The target is a bacterial tRNA-specific adenosine deaminase.

Target sequence: MKKDDIYFMHLVLKEAKKAEKLGEIPIGALIVKDGKVIAKSFNKVEKKKSSIMHAEIDALMKAQKKIGSWRLNDCTIYINVEPCLMCTCAIILSRIKRVVFGCRNEKFGGIYSLVDVKNLKLNHKIEITEGVLKEESIKLLKDFFKNLRKKGEVVELV

Starting binder sequence: NEEEEEEELSEEEIEEIFRKLIRLTEELWSIDEDDDDDPETRRIVLALADLDLKAKKHGYAGAFLEYDENGKPRRLVYIRPQ

Predicted complex (target, then binder):
């Protein structure tokens, strides 16, 4: 496990905590180029009233704007939760070099859970690292959903 | 020395590592500055990464502190790899 990956995942968890404070599923995302954070975001589905405003989507758009290109060839994206099918496709279309994530998203995950992305015949391959601060990511999600159940709200899996 | 795998940390040493990890994480989350290059943020996150690596080297996947309803620590819960 690389020290830099742990470093950036702590920053991702800080972003995820911002989402939690706003009643959002606590998912954060960070895009790094040459060891430097160029974009970060957190889940904004409820705030933006948009089913697609995931942390990954917003972070990708911010990074593309900052770089001035839709291509993020030398970038790594850090996410505390395995990206869903939509976000996995967005990551691939953005030419992201590497994906680092914490815990799996067994219901909607697009890297190892619903599909194995390595078995897809795509014109772009991503490097994958999983399990970085996995237990911290799991704890944050469990606490969030536990609080929703106590309030009598509908419990949805990530 | 790569052959130091037998130098296990005492329970007290492991507890201190995780209490510091938790304390530094709370400090990180309390920083309102949104600049990731902020020297205080960078210092805290580097310290967190060092401690996380040390804990993992000694067979711990993580730990978290349970809090009571007043925000006071109750107990440290350790997590081992599966």
């Amino acid at each position: 496990m690389k020290k830099d990956d742990i470093y950036f995942m702590h920053l991702v968890l800080k972003e995820a905590k911002k989402a939690e404070k706003l009643g959002e599923i606590p998912i954060g995302a960070l895009i790094v180029k040459d060891g430097k954070v160029i974009a970060k975001s957190f889940n904004k589905v409820e705030k933006k009233k948009s089913s697609i405003m995931h942390a990954e989507i917003d972070a990708l758009m911010k990074a593309q704007k900052k770089i001035g290109s839709w291509r993020l060839n030398d970038c790594t994206i850090y996410i505390n939760v395995e990206p869903c099918l939509m976000c996995t496709c967005a990551i691939i279309l953005s030419r992201i070099k590497r994906v680092v994530f914490g815990c799996r998203n067994e219901k909607f995950g697009g890297i190892y859970s619903l599909v194995d992305v390595k078995n897809l015949k795509l014109n772009h391959k991503i490097e994958i690292t999983e399990g970085v601060l996995k237990e911290e990511s799991i704890k944050l999600l469990k606490d969030f959903f536990k609080n929703l159940r106590k309030k009598g709200e509908v419990v949805e899996l990530v | 020395n790569e052959e130091e795998e037998e130098e296990e940390l005492s329970e007290e040493e492991i507890e201190e590592i995780f209490r510091k990890l938790i304390r530094l994480t709370e400090e990180l989350w309390s920083i309102d500055e949104d600049d990731d290059d902020d020297p205080e943020t960078r210092r805290i996150v580097l310290a967190l990464a060092d401690l996380d690596l040390k804990a993992k080297k000694h067979g711990y996947a993580g730990a978290f502190l349970e809090y009571d309803e007043n925000g006071k620590p109750r107990r440290l819960v350790y997590i081992r790899p599966q």

All structures and binding effects described here are computed predictions, not measurements.

What does E33S/L48M do to the starting binder, whose E33 backbone hydrogen-bonds to target K14 and whose L48 packs against target H10? Predicted affinity increases, and this design becomes the baseline. S33 only grazes K14, while M48 keeps the H10 contact and binder V45 joins it. Flexible methionine may fit the histidine ring better, though neither mutation is tested alone.

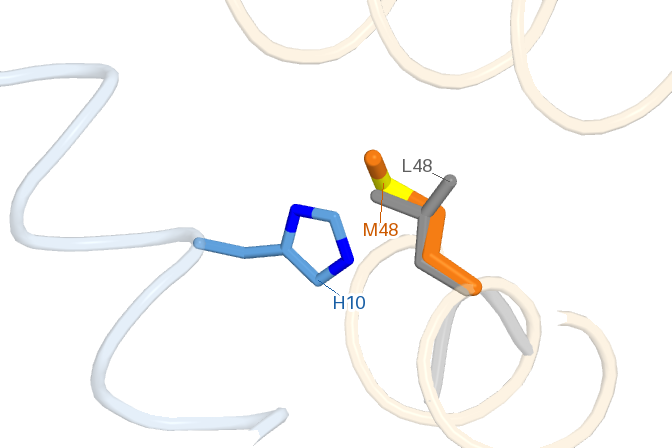
L48M beside target H10, with the old side chain gray, the new one orange and target residues blue. Each close-up shows one of several predicted models, with close polar atoms joined by dashes; a bond that most other predictions lack is treated as absent in the text.

How does R42V/K56W/F64E/I79F fare, when the old residues respectively brush target Y7 and rest on target M1, K139 and E135? It is expected to be a stronger binder and becomes the baseline. Each position keeps its partner, and the S33 backbone regains the K14 hydrogen bond. Tryptophan may cover M1 better, and glutamate may complement positive K139, although no salt bridge appears.

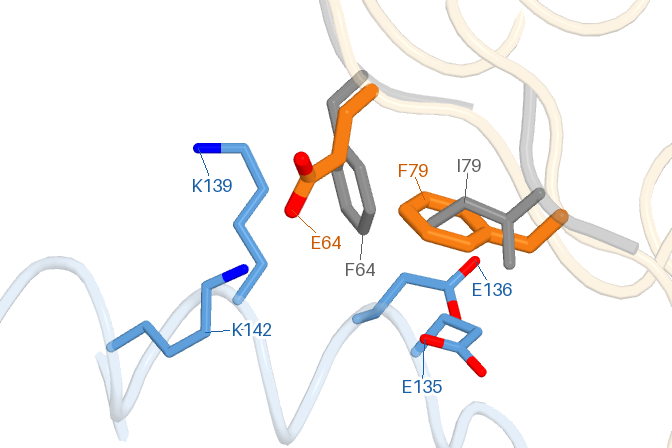
F64E and I79F near target E135, E136, K139 and K142.

What about L28F/D36R/A61E/E64D? L28 packs on target K14, D36 touches target L11 and salt-bridges target K40, A61 skims target E135 and E136, and E64 meets target K139. Predicted affinity decreases sharply, and no reliable complex emerges. Repulsion is plausible, since arginine would approach a lysine and the added glutamate an acidic patch.

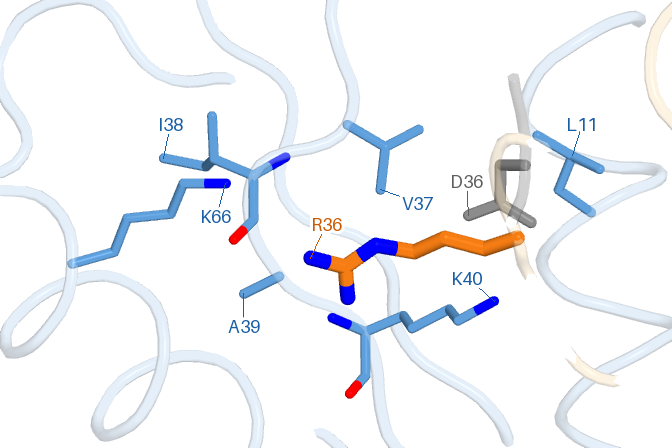
D36R overlaid on the baseline pose, near target L11, V37 and K40.

Does T25R/D32E matter, given that neither original residue steadily touches the target? Predicted affinity is essentially unchanged, so the baseline stays. R25 forms a salt bridge with target E136, while E32 remains unengaged. An exposed ion pair may barely repay the cost of displacing water.

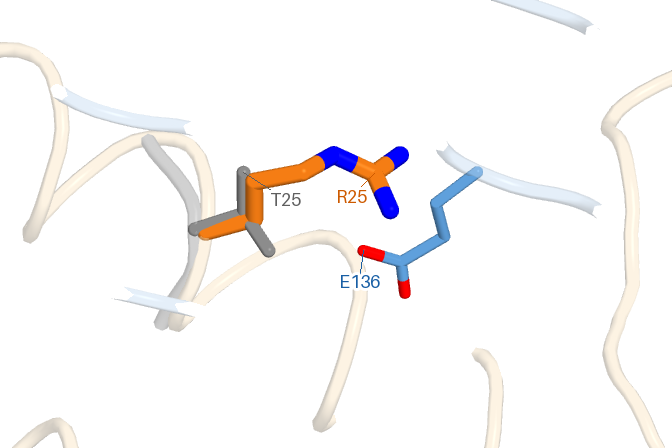
T25R beside target E136.

What happens with D34Y/E64K? Besides the E64 contact with target K139, this alters D34, which lies near target E15, salt-bridges target K18 and K40, and makes a backbone hydrogen bond to K40. The design is expected to be a much weaker binder. Y34 and K64 hardly reach K40 and K139, probably because neither offers these lysines a negative charge.

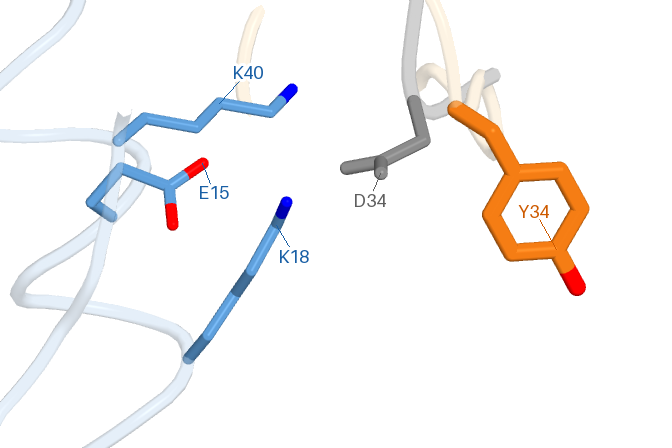
D34Y among target E15, K18 and K40.

And D34E/D50A/L53W, where D34 pairs with target K18 and K40, D50 salt-bridges target K3, and L53 packs on target M1 and I6? There is a large decrease in predicted affinity. E34 preserves the aspartate's contacts, but A50 gives up the salt bridge and W53 sits on K3 and I6. The lost charge or added bulk on this binder helix may be responsible.

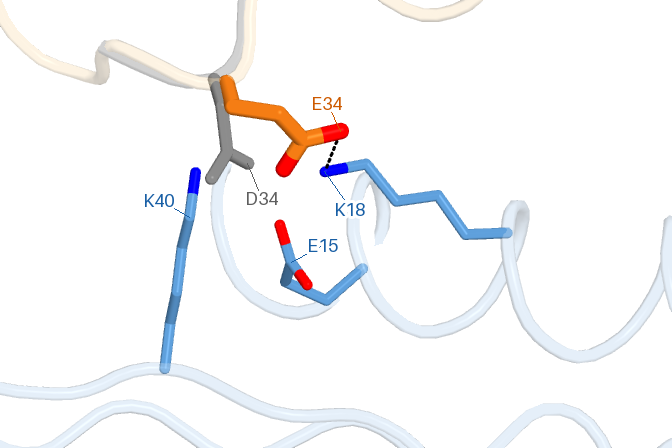
D34E with target E15, K18 and K40.

What comes of L28W/W29E/M48S, given that L28 rests on target K14, W29 on target K14 and K17, and M48 on target H10? A much weaker binder is expected, with no dependable bound arrangement. Serine probably leaves H10 poorly covered, and tryptophan may crowd position 28.

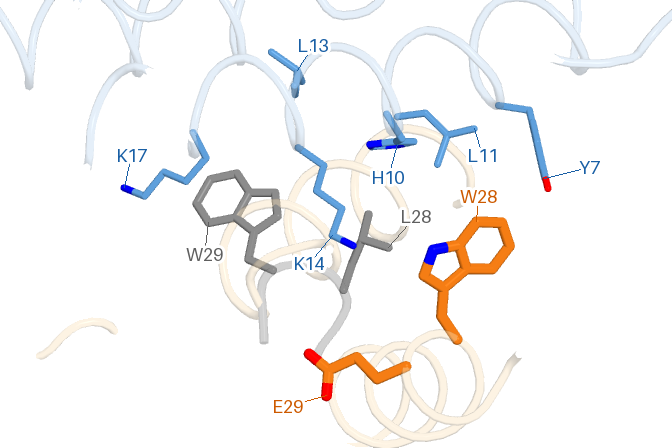
L28W and W29E superimposed on the baseline pose, near target H10, K14 and K17.

How does the binder respond to I31H/D36V/D37Y/A49L? The I31 backbone hydrogen-bonds to target K14, D36 contacts target L11 and K40, D37 has no steady partner, and A49 nestles against target K3, I6 and Y7. Predicted affinity decreases greatly, and the placement becomes uncertain. Leucine may overfill the alanine's space, although the loop mutations could also contribute.

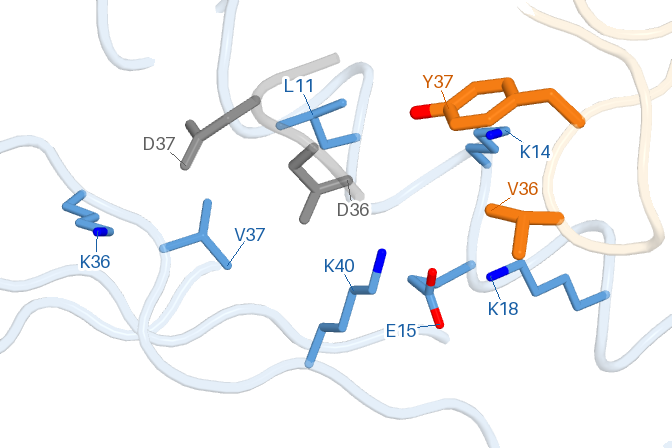
D36V and D37Y overlaid on the baseline pose, near target L11, V37 and K40.

What if W29Q/D34T/M48S replaces the residues facing target K14 and K17, K18 and K40, and H10, respectively? The result is expected to be a far weaker binder and has no trustworthy pose. Removing nonpolar surface and a salt-bridging charge together probably leaves too little to hold it.

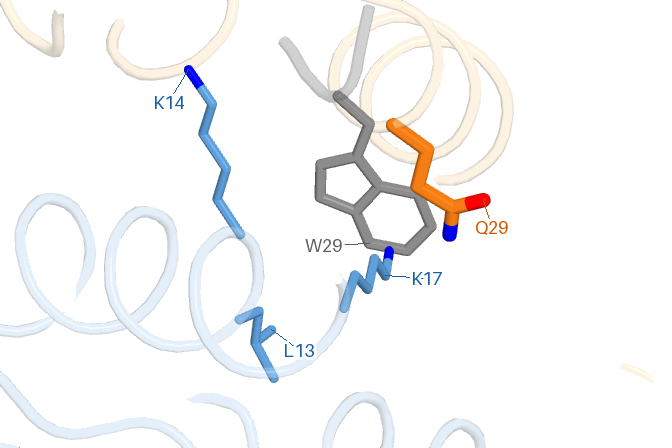
W29Q near target L13, K14 and K17.

Where does W29Y/V45Y/M48N/Q82Y lead? W29 lies along target K14 and K17, V45 against target Y7 and M48 against target H10, while Q82 grazes target K134. Predicted affinity decreases steeply, without a convincing complex. Tyrosine may be too large at 45, and asparagine too short and polar at 48.

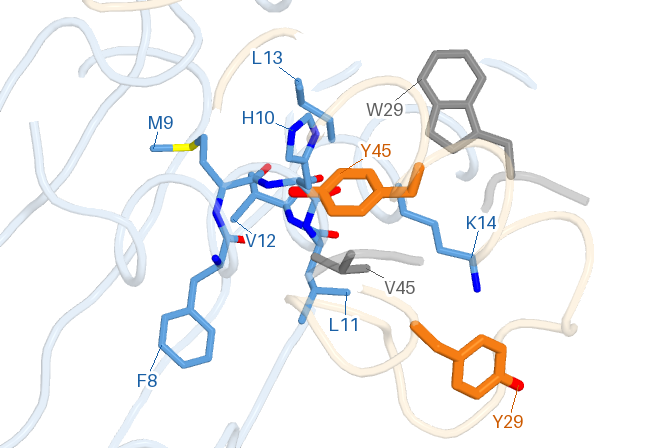
V45Y and W29Y placed on the baseline pose, near target H10, L11 and K14.

What is the effect of L28Y/W29D/F79K, where L28 touches target K14, W29 touches target K14 and K17, and F79 touches target E135? Predicted affinity holds about level, and the baseline is kept. Y28 packs on K14 and adds a backbone hydrogen bond, D29 salt-bridges K17, and K79 still meets E135. The new polar contacts may offset the lost tryptophan packing.

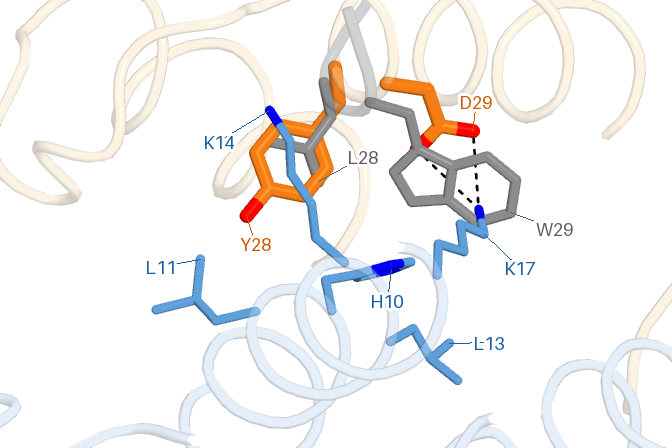
W29D and L28Y near target H10, K14 and K17.

How about M48I/D52E? M48 packs on target H10, while D52 hydrogen-bonds to that histidine, touches target I6 and lies near target E136. Although both mutations are conservative, a much weaker binder is expected, and it cannot be placed with confidence. Branching at 48 or extra length at 52 may spoil a close fit around H10.

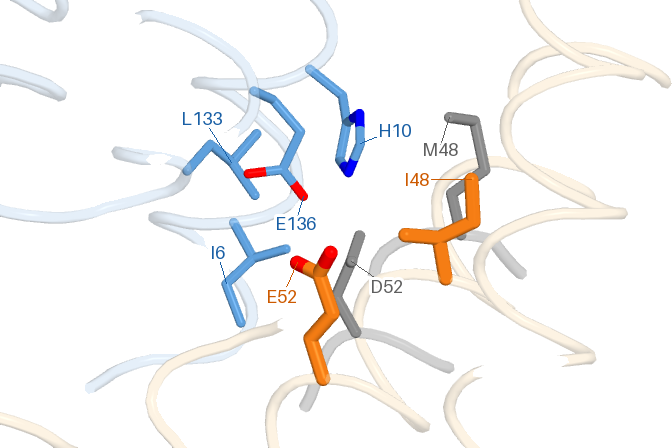
D52E and M48I around target I6, H10, L133 and E136.

What follows from D36V/V45A/L46K, when D36 contacts target L11 and salt-bridges target K40, and V45 and L46 flank target Y7? Predicted affinity increases, making this the baseline. V36 trades the salt bridge for packing on target V37 and K40, A45 and K46 remain on Y7, and binder L28 now reaches target H10. A smaller residue at 45 may let the helices settle closer. D36V also appeared in a much weaker predicted binder, so its companions evidently matter.

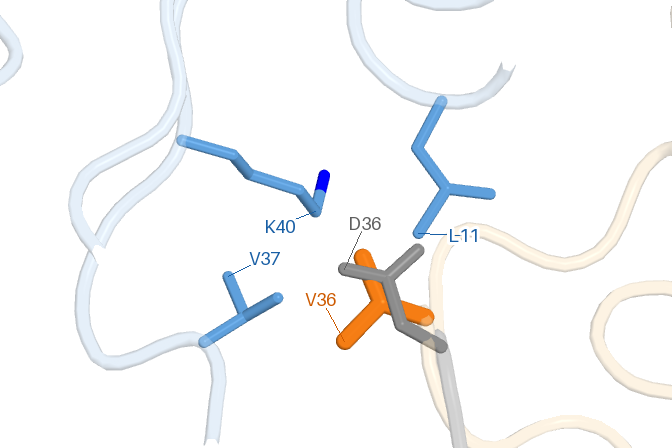
D36V beside target L11, V37 and K40.

What does L28E/W29I/D52V/L53D bring? L28 covers target H10 and K14, W29 covers target K14 and K17, D52 hydrogen-bonds to H10, and L53 touches target M1 and I6. Predicted affinity decreases heavily, and no credible pose remains. The likely costs are charges placed at nonpolar packing sites and a valine unable to make the side-chain hydrogen bond.

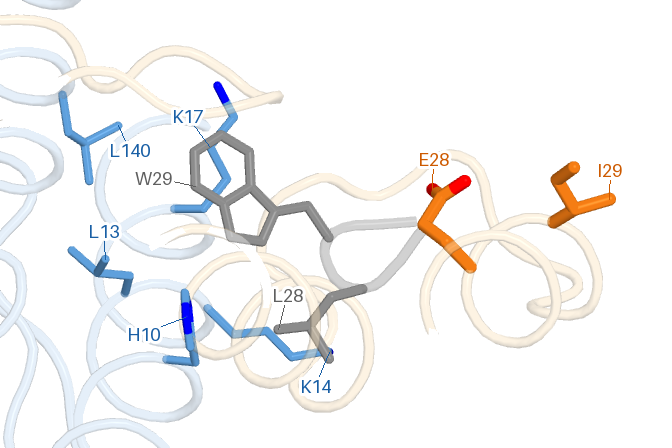
W29I and L28E laid over the baseline pose, near target H10, K14 and K17.

And W29D/D52H/F79M, which changes the packing on target K14, K17 and E135 along with the hydrogen bond to target H10? This design is expected to be a weaker binder. D29 again salt-bridges K17, M79 stays on E135, and H52 packs on target I6 and L133 without bonding to H10. Since W29D was tolerated earlier, that missing bond is the likelier cause.

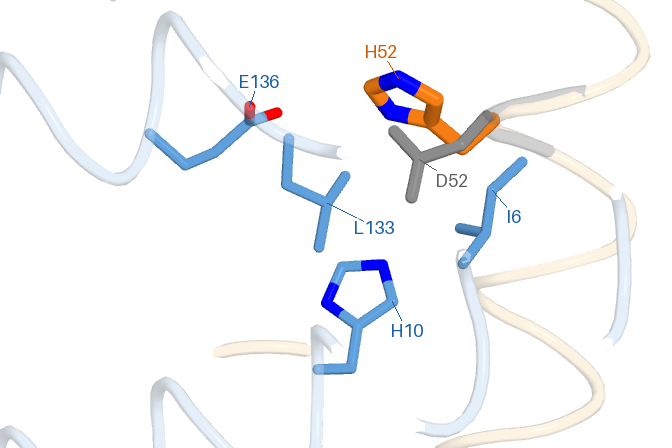
D52H among target I6, H10, L133 and E136.

How does L28S/M48H/E64Q compare, when L28 packs on target H10 and K14, M48 on H10, and E64 on target K139? Predicted affinity decreases. S28 hydrogen-bonds to H10, and H48 packs on H10 and target L133 while bonding to target E136. However, binder D52 loses its H10 bond and Q64 only brushes K139, so the new contacts may be worth less than those they displace.

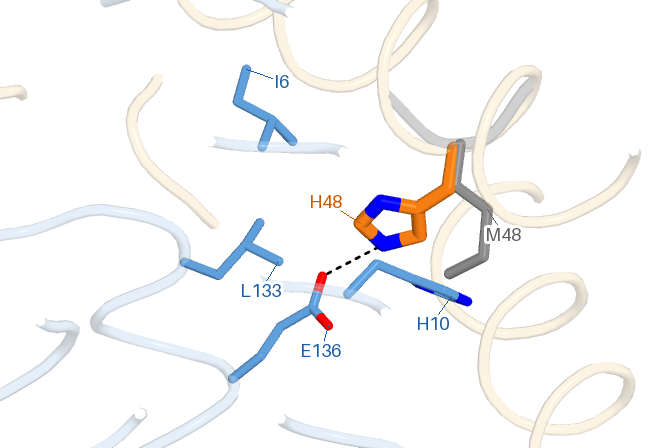
M48H with target I6, H10, L133 and E136.

What happens under T25R/G62A, where T25 has no steady partner and G62 skims target E136? Predicted affinity hardly moves, and the baseline stands. R25 only grazes E136 this time, while A62 packs on target E135. These contacts are probably too peripheral to add much.

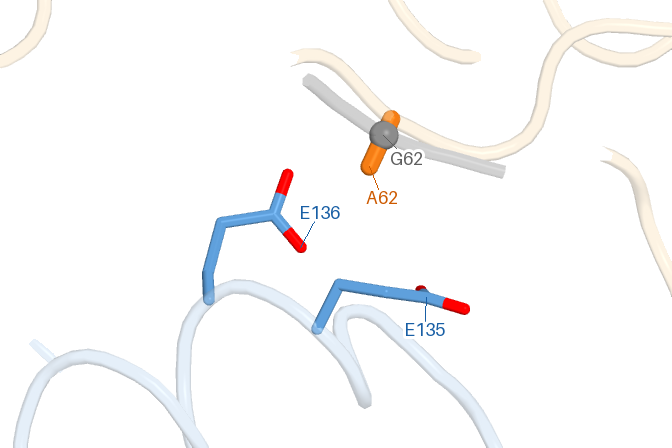
G62A near target E135 and E136.

What about L28F/L53M/F79W, at positions that meet target H10 and K14, M1 and I6, and E135, respectively? A far weaker binder is expected. F28 additionally reaches target L11, M53 extends to target K2 and K3, and W79 stays on E135, while binder W29 loses K14. The phenylalanine may displace its neighbor, but the contacts do not explain so large a drop.

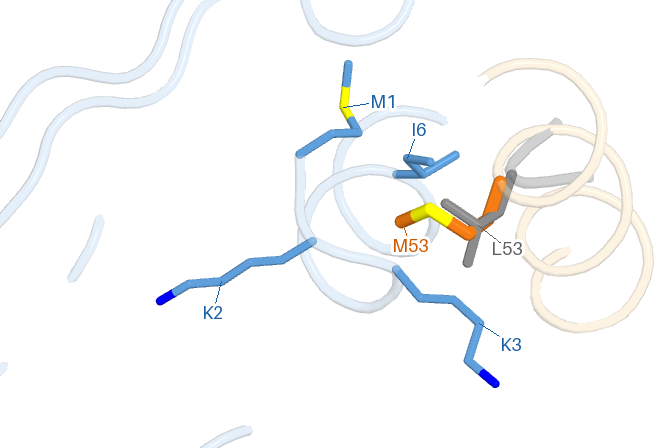
L53M beside target M1, K2, K3 and I6.

Which design is best overall? The one combining E33S/L48M, R42V/K56W/F64E/I79F and D36V/V45A/L46K has a confidently modelled interface and is expected to be a much stronger binder than the start.

Final binder sequence: NEEEEEEELSEEEIEEIFRKLIRLTEELWSIDSDDVDDPETVRIAKAMADLDLKAWKHGYAGAELEYDENGKPRRLVYFRPQ

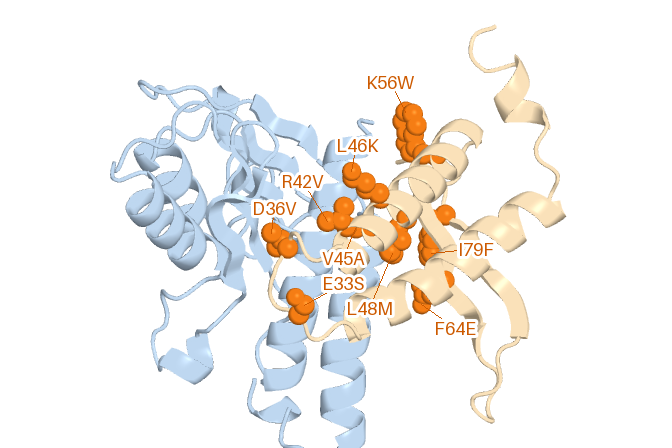
The final complex, with the target pale blue, the binder pale orange and the mutated side chains as orange spheres.

What does this target want from a binder? The predictions favor close packing along its first helix, with binder M48 and L28 against target H10 and a short acid, D52, hydrogen-bonding to it. They favor small residues at binder 45 and 49 beside target Y7, and nonpolar L53 and W56 over target M1. Around this core, they favor acids facing the target's lysines: D34 for K18 and K40, D50 for K3, and E64 for K139. Binder positions 29, 36 and 79 appear more flexible in what they accept.

The predictions argue against polar or β-branched residues at 48, replacing D52, adding bulk at 45 or 49, and putting positive charge at 36 or 64. Because mutations always came in groups, these preferences are inferences rather than isolated effects.